Interviewer: How does a small helical binder cover a surface where greasy side chains lie between clusters of positive charge? That is the problem posed by this MarR family DNA-binding transcriptional regulator from Flavobacteriaceae.

The target sequence is MKVEDILKTKATLSIKKKVLINLQLASAKTSSEMMSSLKSFDISAQQFNVLRILRGQEKKPANLNTIQERMVNKMSNTTRLIDKLIDKKLVERCICEENRRKIEVTITKEGLELLKKIDPEIKKLEENSTKNLSEIELKELNTLLEKLRS

The starting 67-residue minibinder is SEIEESFIKEATEILSKIKEKIKQIKENIGNPDVDVDILEEELFSLFRQLSIPILIYVFQKEEEANQ

Here is the predicted structure of the unmutated complex.
């Protein structure tokens, strides 16, 4: 759907304004699709991100600071996210051998199994989200988006 | 004007969804079978969606003023 169709007027917008509107429309669409896919697995997008970070640790415990640094900015409740994941048995606390008061967490077998179920759905989502663009167009778009946010 | 009417229509539709989501969150506070974090993410997404008709409205009013 073109920007002009959304406006439902004959008013002309500058190309700069059209680009800014299209960025918000595209971001909202992809975010909504991701949330919808994850809802069927009973996890939030932020909970999913924590699980992926912990899988990347390859079973090595991670502390709260490590997880928070790898989350997107404005992550305010990393502790709450981890507590929810522990309640769901997807993450577990570990006792730090050097300091037993230090909280470290790892992904459980159940968490890894959940990610294996989610991975193909994410792959389908990525394919659907980009299906109208060729490989060349995707490379060009990525370059342009990097220039825009620099 | 068409600009105001379009904005009011789209904003009203999204605000209705926000009201429904707030009601759903209130009904499930303290419910162990419902992860309120998921509902809160959906609510934040609705507020982000509301920013789109607001941006369109502002841009259209700016174009109108420059004529």
């Amino acid at each position: 759907m073109k920007v002009e169709d959304i406006l439902k007027t004959k008013a002309t917008l500058s190309i700069k304004k059209k680009v800014l509107i299209n960025l918000q429309l595209a971001s909202a669409k992809t975010s909504s699709e991701m949330m919808s896919s994850l809802k069927s697995f009973d996890i939030s997008a932020q909970q999913f991100n924590v699980l992926r970070i912990l899988r990347g640790q390859e079973k090595k415990p991670a502390n709260l600071n490590t997880i928070q640094e790898r989350m997107v900015n404005k992550m305010s409740n990393t502790t709450r996210l981890i507590d929810k994941l522990i309640d769901k048995k997807l993450v577990e606390r570990c006792i730090c051998e050097e300091n037993r008061r230090k909280i470290e967490v790892t992904i459980t077998k159940e968490g890894l199994e959940l990610l294996k179920k989610i991975d193909p759905e994410i792959k389908k989502l990525e394919e659907n989200s980009t299906k109208n663009l060729s490989e060349i167009e995707l490379k060009e778009l990525n370059t342009l988006l990097e220039k825009l946010r620099s | 004007s068409e600009i105001e009417e379009s904005f009011i229509k789209e904003a009203t539709e999204i605000l209705s969804k926000i009201k429904e989501k707030i009601k759903q969150i209130k009904e499930n506070i303290g419910n162990p079978d419902v992860d309120v974090d998921i509902l809160e993410e959906e609510l934040f997404s609705l507020f982000r969606q509301l920013s789109i008709p607001i941006l369109i409205y502002v841009f259209q009013k700016e174009e109108e003023a420059n004529q």

Designer: Its second helix lays hydrophobic residues along the target, with acidic residues at either end facing lysines and an arginine. All the structures and binding effects here come from computation, not measurement. Each step mutates the incumbent, the best binder so far, and is compared with it.

Interviewer: What does Ile56Leu do? The isoleucine rests on target Leu7 and Ile21.

Designer: Predicted affinity falls, and the model cannot place the binder reliably. Leucine is just as greasy but branches farther from the backbone, so shape probably matters here. The starting design stays.

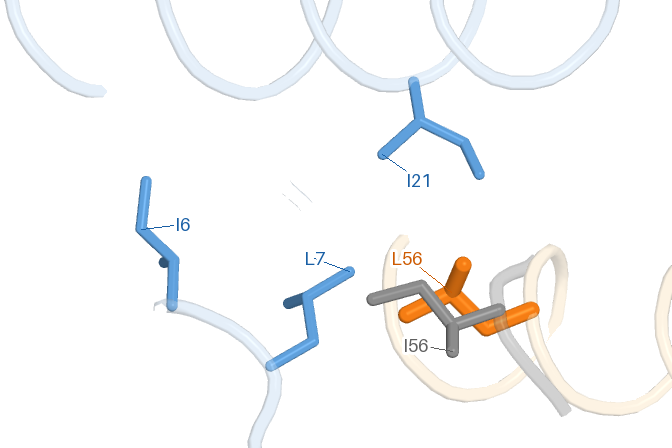
Ile56Leu near target Ile6, Leu7 and Ile21, with the old side chain gray, the new one orange and target residues blue. These views use one predicted model apiece and draw its polar contacts as dashes; the text goes by what most predictions agree on, which may be fewer bonds.

Interviewer: Next is Glu41Lys + Leu55Phe + Glu63Lys. Glu41 hydrogen-bonds to the target backbone at Ala45 and Gln46, Leu55 grazes target Leu20, Ile21 and Gln24, and Glu63 pairs with target Lys17.

Designer: That is a large predicted loss, with no dependable pose. Lysine cannot accept hydrogen bonds as glutamate does, and it would repel target Lys17, so either charge reversal could be responsible.

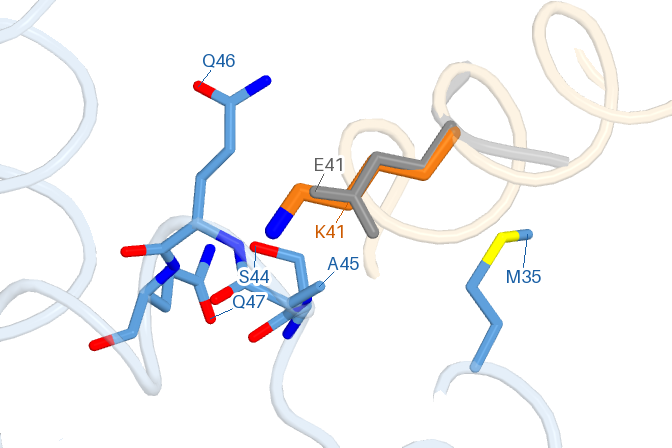
Glu41Lys, overlaid on the earlier pose, near target Ser44, Ala45 and Gln46.

Interviewer: And Lys9Asn + Glu42Ile + Phe59Leu? Lys9 sits near the like charge of target Lys8, Glu42 pairs with target Lys39, and Phe59 lies against target Lys17, Leu20 and Ile21.

Designer: It comes out behind in the prediction, and its placement is uncertain. Any relief from repulsion may be outweighed by giving up a salt bridge and a broad aromatic surface.

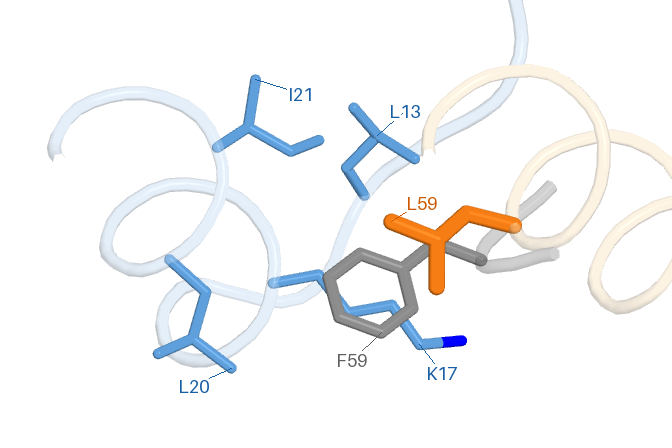
Phe59Leu beside target Lys17, Leu20 and Ile21.

Interviewer: What about Ser6Arg + Ser45Leu + Arg48Gln? Ser6 skims target Leu7, Ser45 touches target Met35, and Arg48 brushes target Ser31 and Met35.

Designer: This is predicted to bind more tightly and becomes the incumbent. Arg6 hydrogen-bonds to the backbone of target Leu7, and Leu45 spreads across target Ser31, Ser32 and Met35. Gln48 hydrogen-bonds to target Ser27 and meets target Ala28. Leucine plausibly fills space that serine leaves open, though the mutations share the credit.

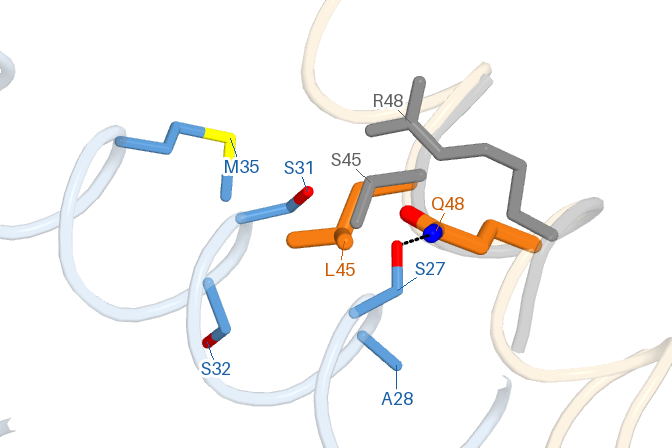
Ser45Leu and Arg48Gln with target Ser27, Ala28, Ser31, Ser32 and Met35.

Interviewer: Then comes Gln48Met + Ile52His + Ile56Tyr. Gln48 has that bond to target Ser27, Ile52 contacts target Gln24 and Leu25, and Ile56 contacts target Leu7 and Ile21.

Designer: Predicted affinity decreases sharply, and no convincing arrangement emerges. Rings with polar groups may fit badly where compact isoleucines sit, and methionine is a poor hydrogen-bond partner.

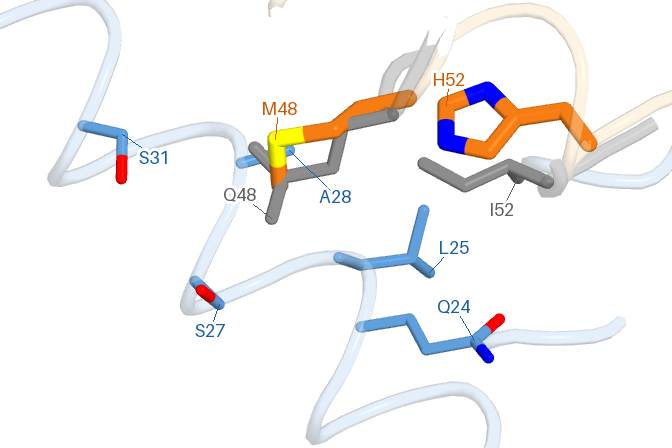
Gln48Met and Ile52His near target Gln24, Leu25, Ser27 and Ala28.

Interviewer: How does Asp35Trp + Glu42Trp + Glu63Trp fare? Asp35 forms salt bridges with target Lys84 and Lys88, Glu42 with target Lys39, and Glu63 with target Lys17.

Designer: It comes out far behind in the prediction, without a trustworthy pose. Tryptophan adds bulk but no negative charge, so the likely cost is lost charge pairing all along the interface.

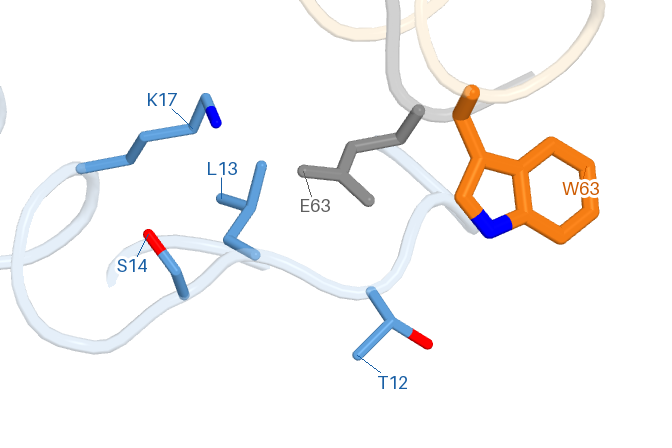
Glu63Trp near target Leu13, Ser14 and Lys17.

Interviewer: Consider Phe59Arg + Gln60Glu + Glu63Gln. Phe59 and Glu63 both meet target Lys17, Phe59 also covers target Leu20 and Ile21, and Gln60 now just grazes target Thr9.

Designer: The predicted loss is large, and the binding geometry is unresolved. Arginine would bring positive charge to a greasy patch beside a lysine, just as Glu63Gln removes a countercharge.

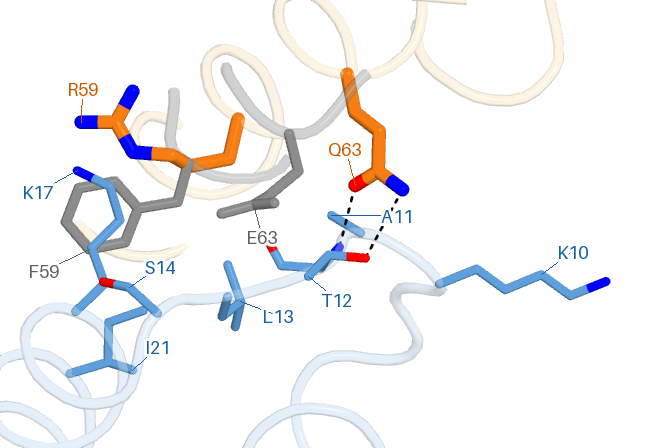
Phe59Arg and Glu63Gln near target Leu13, Lys17 and Ile21.

Interviewer: What of Glu40Tyr + Gln60Lys + Glu63Tyr? The glutamates pair with target Arg80 and Lys17, respectively, while Gln60 lies at the edge of target Thr9.

Designer: It is predicted to bind more weakly. Tyr40 leans on target Arg80, Lys60 hydrogen-bonds to the backbone of target Leu7, and Tyr63 meets target Ala11. These contacts apparently do not repay the missing salt bridges.

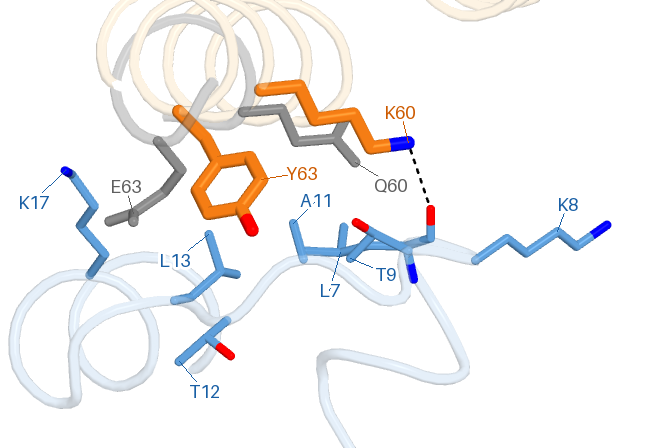
Gln60Lys and Glu63Tyr with target Leu7, Thr9, Ala11 and Lys17.

Interviewer: And Glu42Ala + Leu55Phe + Gln67Glu? Glu42 touches target Met35 and pairs with target Lys39, Leu55 sits on target Ile21, and Gln67 has no lasting partner.

Designer: Predicted affinity falls. Ala42 keeps target Met35 but loses the salt bridge, and Glu67 stays free. Phe55 still meets target Ile21, while the binder's Phe59 slips off target Leu20 and Ile21, perhaps crowded by the new ring.

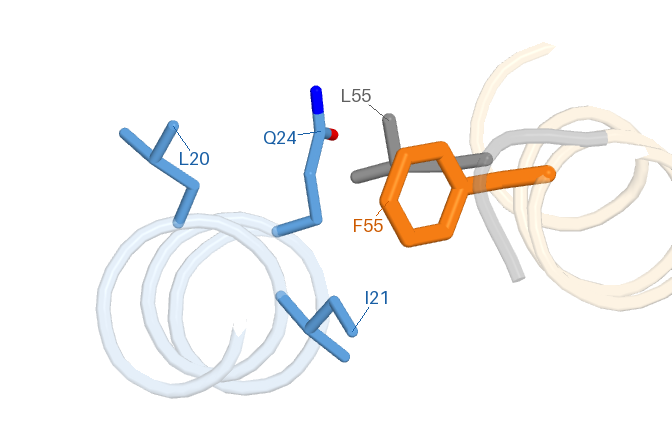
Leu55Phe beside target Leu20, Ile21 and Gln24.

Interviewer: Now Gln49Tyr + Pro53Ala + Gln60Leu. Neither Gln49 nor Pro53 holds a steady contact, and Gln60 only brushes target Thr9.

Designer: Predicted affinity rises, so all three join the incumbent. Tyr49 settles on target Ala28 and Leu60 on target Leu13, although the hydrogen bonds noted for Arg6 and Gln48 disappear. Ala53 has no regular target contact, but replacing proline may steady the helix. Both that and the added hydrophobic packing could contribute.

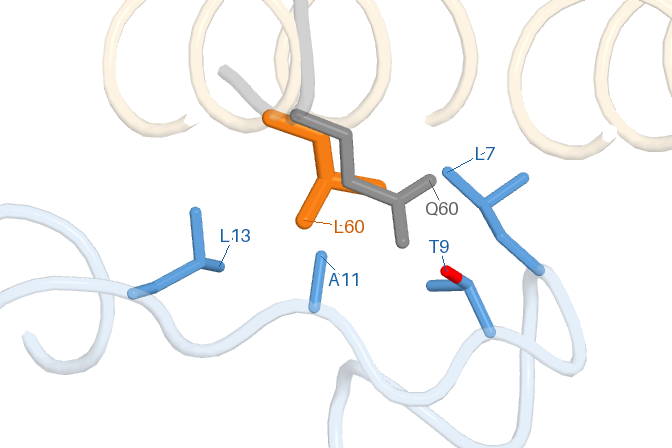
Gln60Leu among target Leu7, Thr9, Ala11 and Leu13.

Interviewer: What happens with Asp37Leu + Glu41Lys + Ile52Phe? Asp37 engages target Gln47 and Arg80, Glu41 hydrogen-bonds to target Ser44 and the adjoining backbone, and Ile52 lies on target Gln24 and Leu25.

Designer: Predicted affinity drops steeply, leaving the pose in doubt. Stripping neighboring carboxylates probably dismantles a polar anchor, and the phenylalanine may also be too bulky.

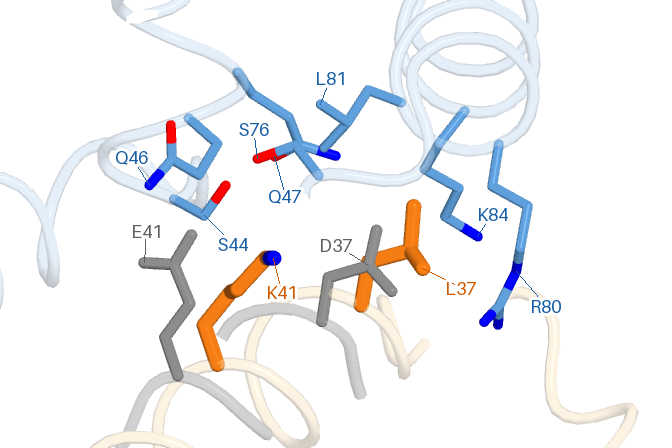
Asp37Leu and Glu41Lys near target Ser44, Gln46, Gln47 and Arg80.

Interviewer: Take Glu42Arg + Leu45Ala + Phe59Val. Glu42 pairs with target Lys39, Leu45 spans target Ala28, Ser32 and Met35, and Phe59 covers target Lys17, Leu20 and Ile21.

Designer: This is predicted to bind much more weakly. Arg42 faces a like charge in target Lys39, Ala45 retains only target Met35, and Val59 only target Ile21. Repulsion and thinner packing probably add up.

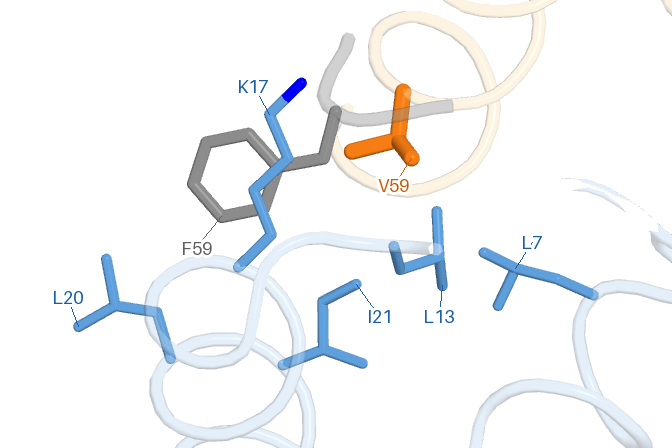
Phe59Val near target Lys17, Leu20 and Ile21.

Interviewer: How about Glu40Ser + Tyr49Arg + Leu60Phe? The original residues meet target Arg80, Ala28 and Leu13, in that order.

Designer: That gives a predicted loss. Phe60 reaches widely, across target Leu7, Thr9, Ala11 and Leu13, but Ser40 and Arg49 find no stable partners. Their lost contacts could mask any benefit from the ring.

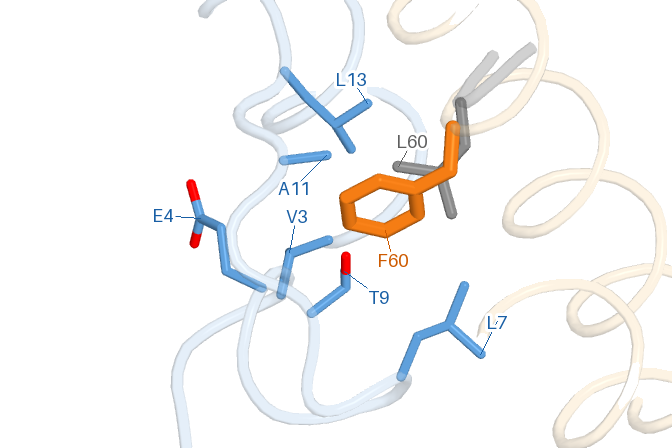
Leu60Phe among target Leu7, Thr9, Ala11 and Leu13.

Interviewer: Next, Ile52Met + Leu55Lys + Phe59Tyr. These binder positions line the target's Lys17, Leu20, Ile21, Gln24 and Leu25.

Designer: The variant comes out well behind in the prediction. Met52 keeps the isoleucine's partners, but Lys55 hardly reaches target Gln24, and Tyr59 shifts toward target Leu13, leaving target Leu20 and Ile21. The binder's Glu62 and Glu63 also lose their salt bridges to target Lys17. Added polarity seems to unsettle this hydrophobic patch.

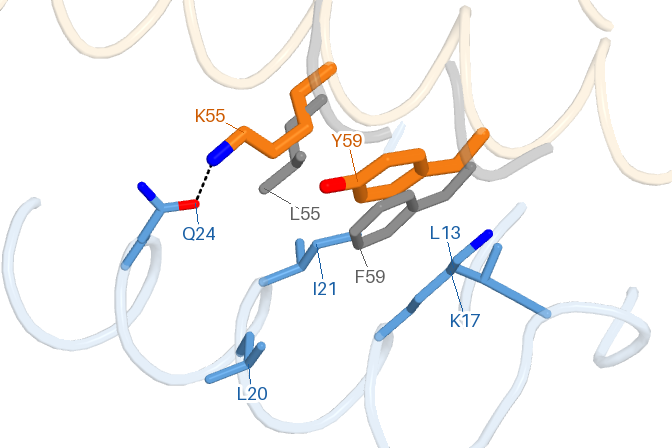
Leu55Lys and Phe59Tyr near target Lys17, Leu20, Ile21 and Gln24.

Interviewer: What does Glu10Val do? Glu10, on the binder's first helix, makes only glancing contact with target Ile6.

Designer: Predicted affinity increases, and this becomes the incumbent. Val10 nestles against target Met1, Val3 and Ile6, while the binder's Glu2 and Ile3 pick up target Thr9. This mutation stands alone, so it earns the credit. A small hydrophobic side chain probably suits these greasy neighbors better than a carboxylate, which is costly to take out of water.

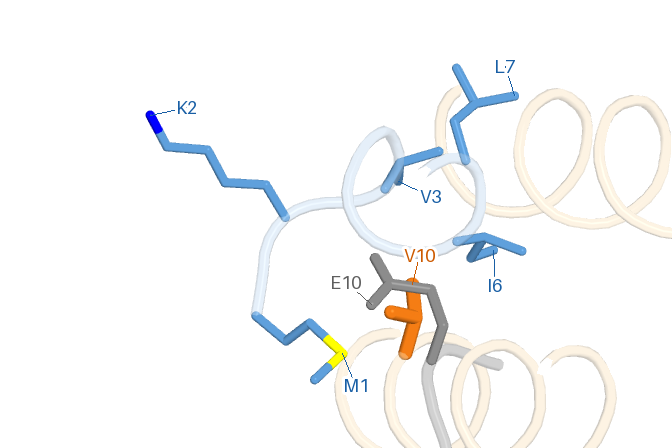
Glu10Val with target Met1, Val3 and Ile6.

Interviewer: And Val10Ala + Glu41Ala + Ile56Leu? Val10 has those new contacts, Glu41 bonds to target Ser44, Ala45 and Gln46, and Ile56 now touches target Val3, Ile6, Leu7 and Ile21.

Designer: A large predicted loss follows. Ala10 and Leu56 both let go of target Val3, and Ala41 makes none of the glutamate's hydrogen bonds. Ile56Leu is unfavorable by itself in the starting design, but each change may contribute here.

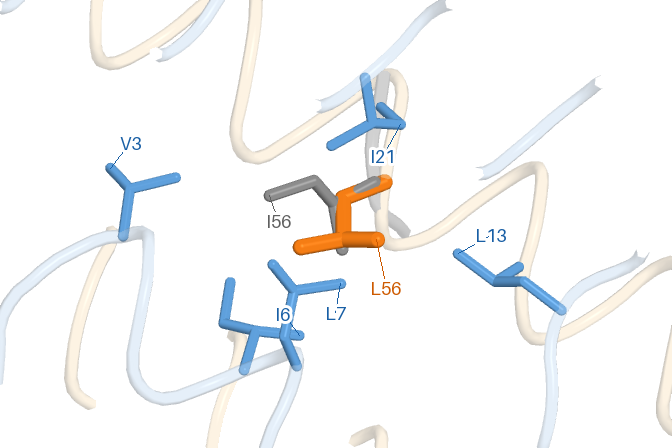
Ile56Leu among target Val3, Ile6, Leu7 and Ile21.

Interviewer: What about Glu2Asp + Ile52Thr + Leu60Ala? Glu2 touches target Thr9, Ile52 meets target Val3, Gln24 and Leu25, and Leu60 meets target Ile6 and Leu13.

Designer: Predicted affinity decreases. Thr52 keeps its neighbors and adds a hydrogen bond to target Gln24, but Asp2 loses contact and Ala60 scarcely reaches the target. The new bond evidently does not offset the shorter side chains.

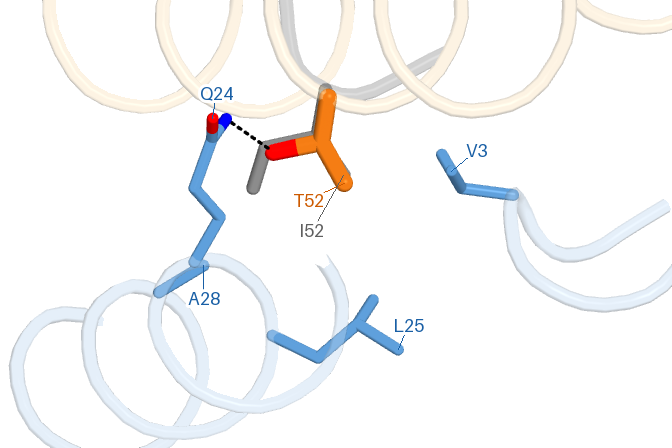
Ile52Thr beside target Val3, Gln24 and Leu25.

Interviewer: Then there is Glu13Pro + Glu41Tyr + Ile52Leu. Glu13 hydrogen-bonds to the backbone of target Met1, Glu41 bonds around target Ser44, and Ile52 sits on target Val3, Gln24 and Leu25.

Designer: It is predicted to bind far more weakly. Pro13 loses touch with the target and may distort the first helix. Tyr41 trades the glutamate's network for a bond to the backbone of target Ser31, and Leu52 retains only target Leu25. Each change is a plausible cause.

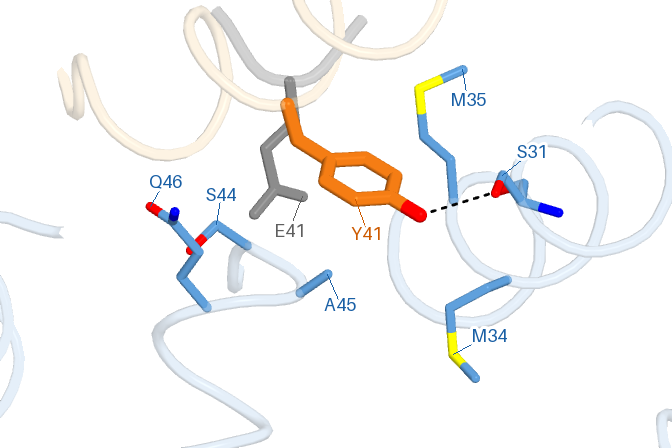
Glu41Tyr near target Ser31, Met35, Ser44, Ala45 and Gln46.

Interviewer: Which design is best overall?

Designer: The incumbent carrying Ser6Arg + Glu10Val + Ser45Leu + Arg48Gln + Gln49Tyr + Pro53Ala + Gln60Leu. It comes out far ahead of the start in the prediction, with a confidently modelled interface.

Its sequence is SEIEERFIKVATEILSKIKEKIKQIKENIGNPDVDVDILEEELFLLFQYLSIAILIYVFLKEEEANQ

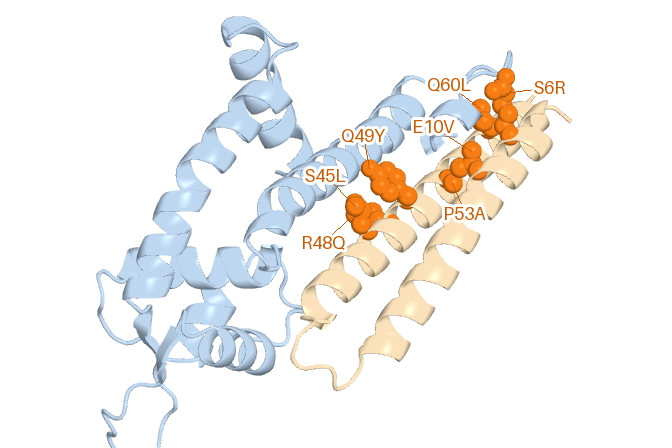
The final complex, with the target pale blue, the binder pale orange and side chains that differ from the start as orange spheres.

Interviewer: So what does this target want from a binder?

Designer: The predictions favor a closely fitted hydrophobic stripe flanked by acids. On the binder, Ile52, Leu55, Ile56 and Phe59 cover the surface around target Ile21 and Leu25. Leu45, Tyr49 and Leu60 extend that stripe, and Val10 brings the first helix against the target's greasy N-terminus.

They also favor keeping the binder's carboxylates: Asp35, Asp37 and Glu40 facing target Arg80, Lys84 and Lys88; Glu42 facing target Lys39; Glu62 and Glu63 facing target Lys17; and Glu41 hydrogen-bonding to target Ser44 and the backbone just beyond it.

Most of this evidence comes from combined mutations, with only Glu10Val and Ile56Leu examined alone. With that caution, the predictions argue against neutralizing or reversing those acids, putting charge into the stripe, shrinking Phe59, or treating leucine as interchangeable with isoleucine.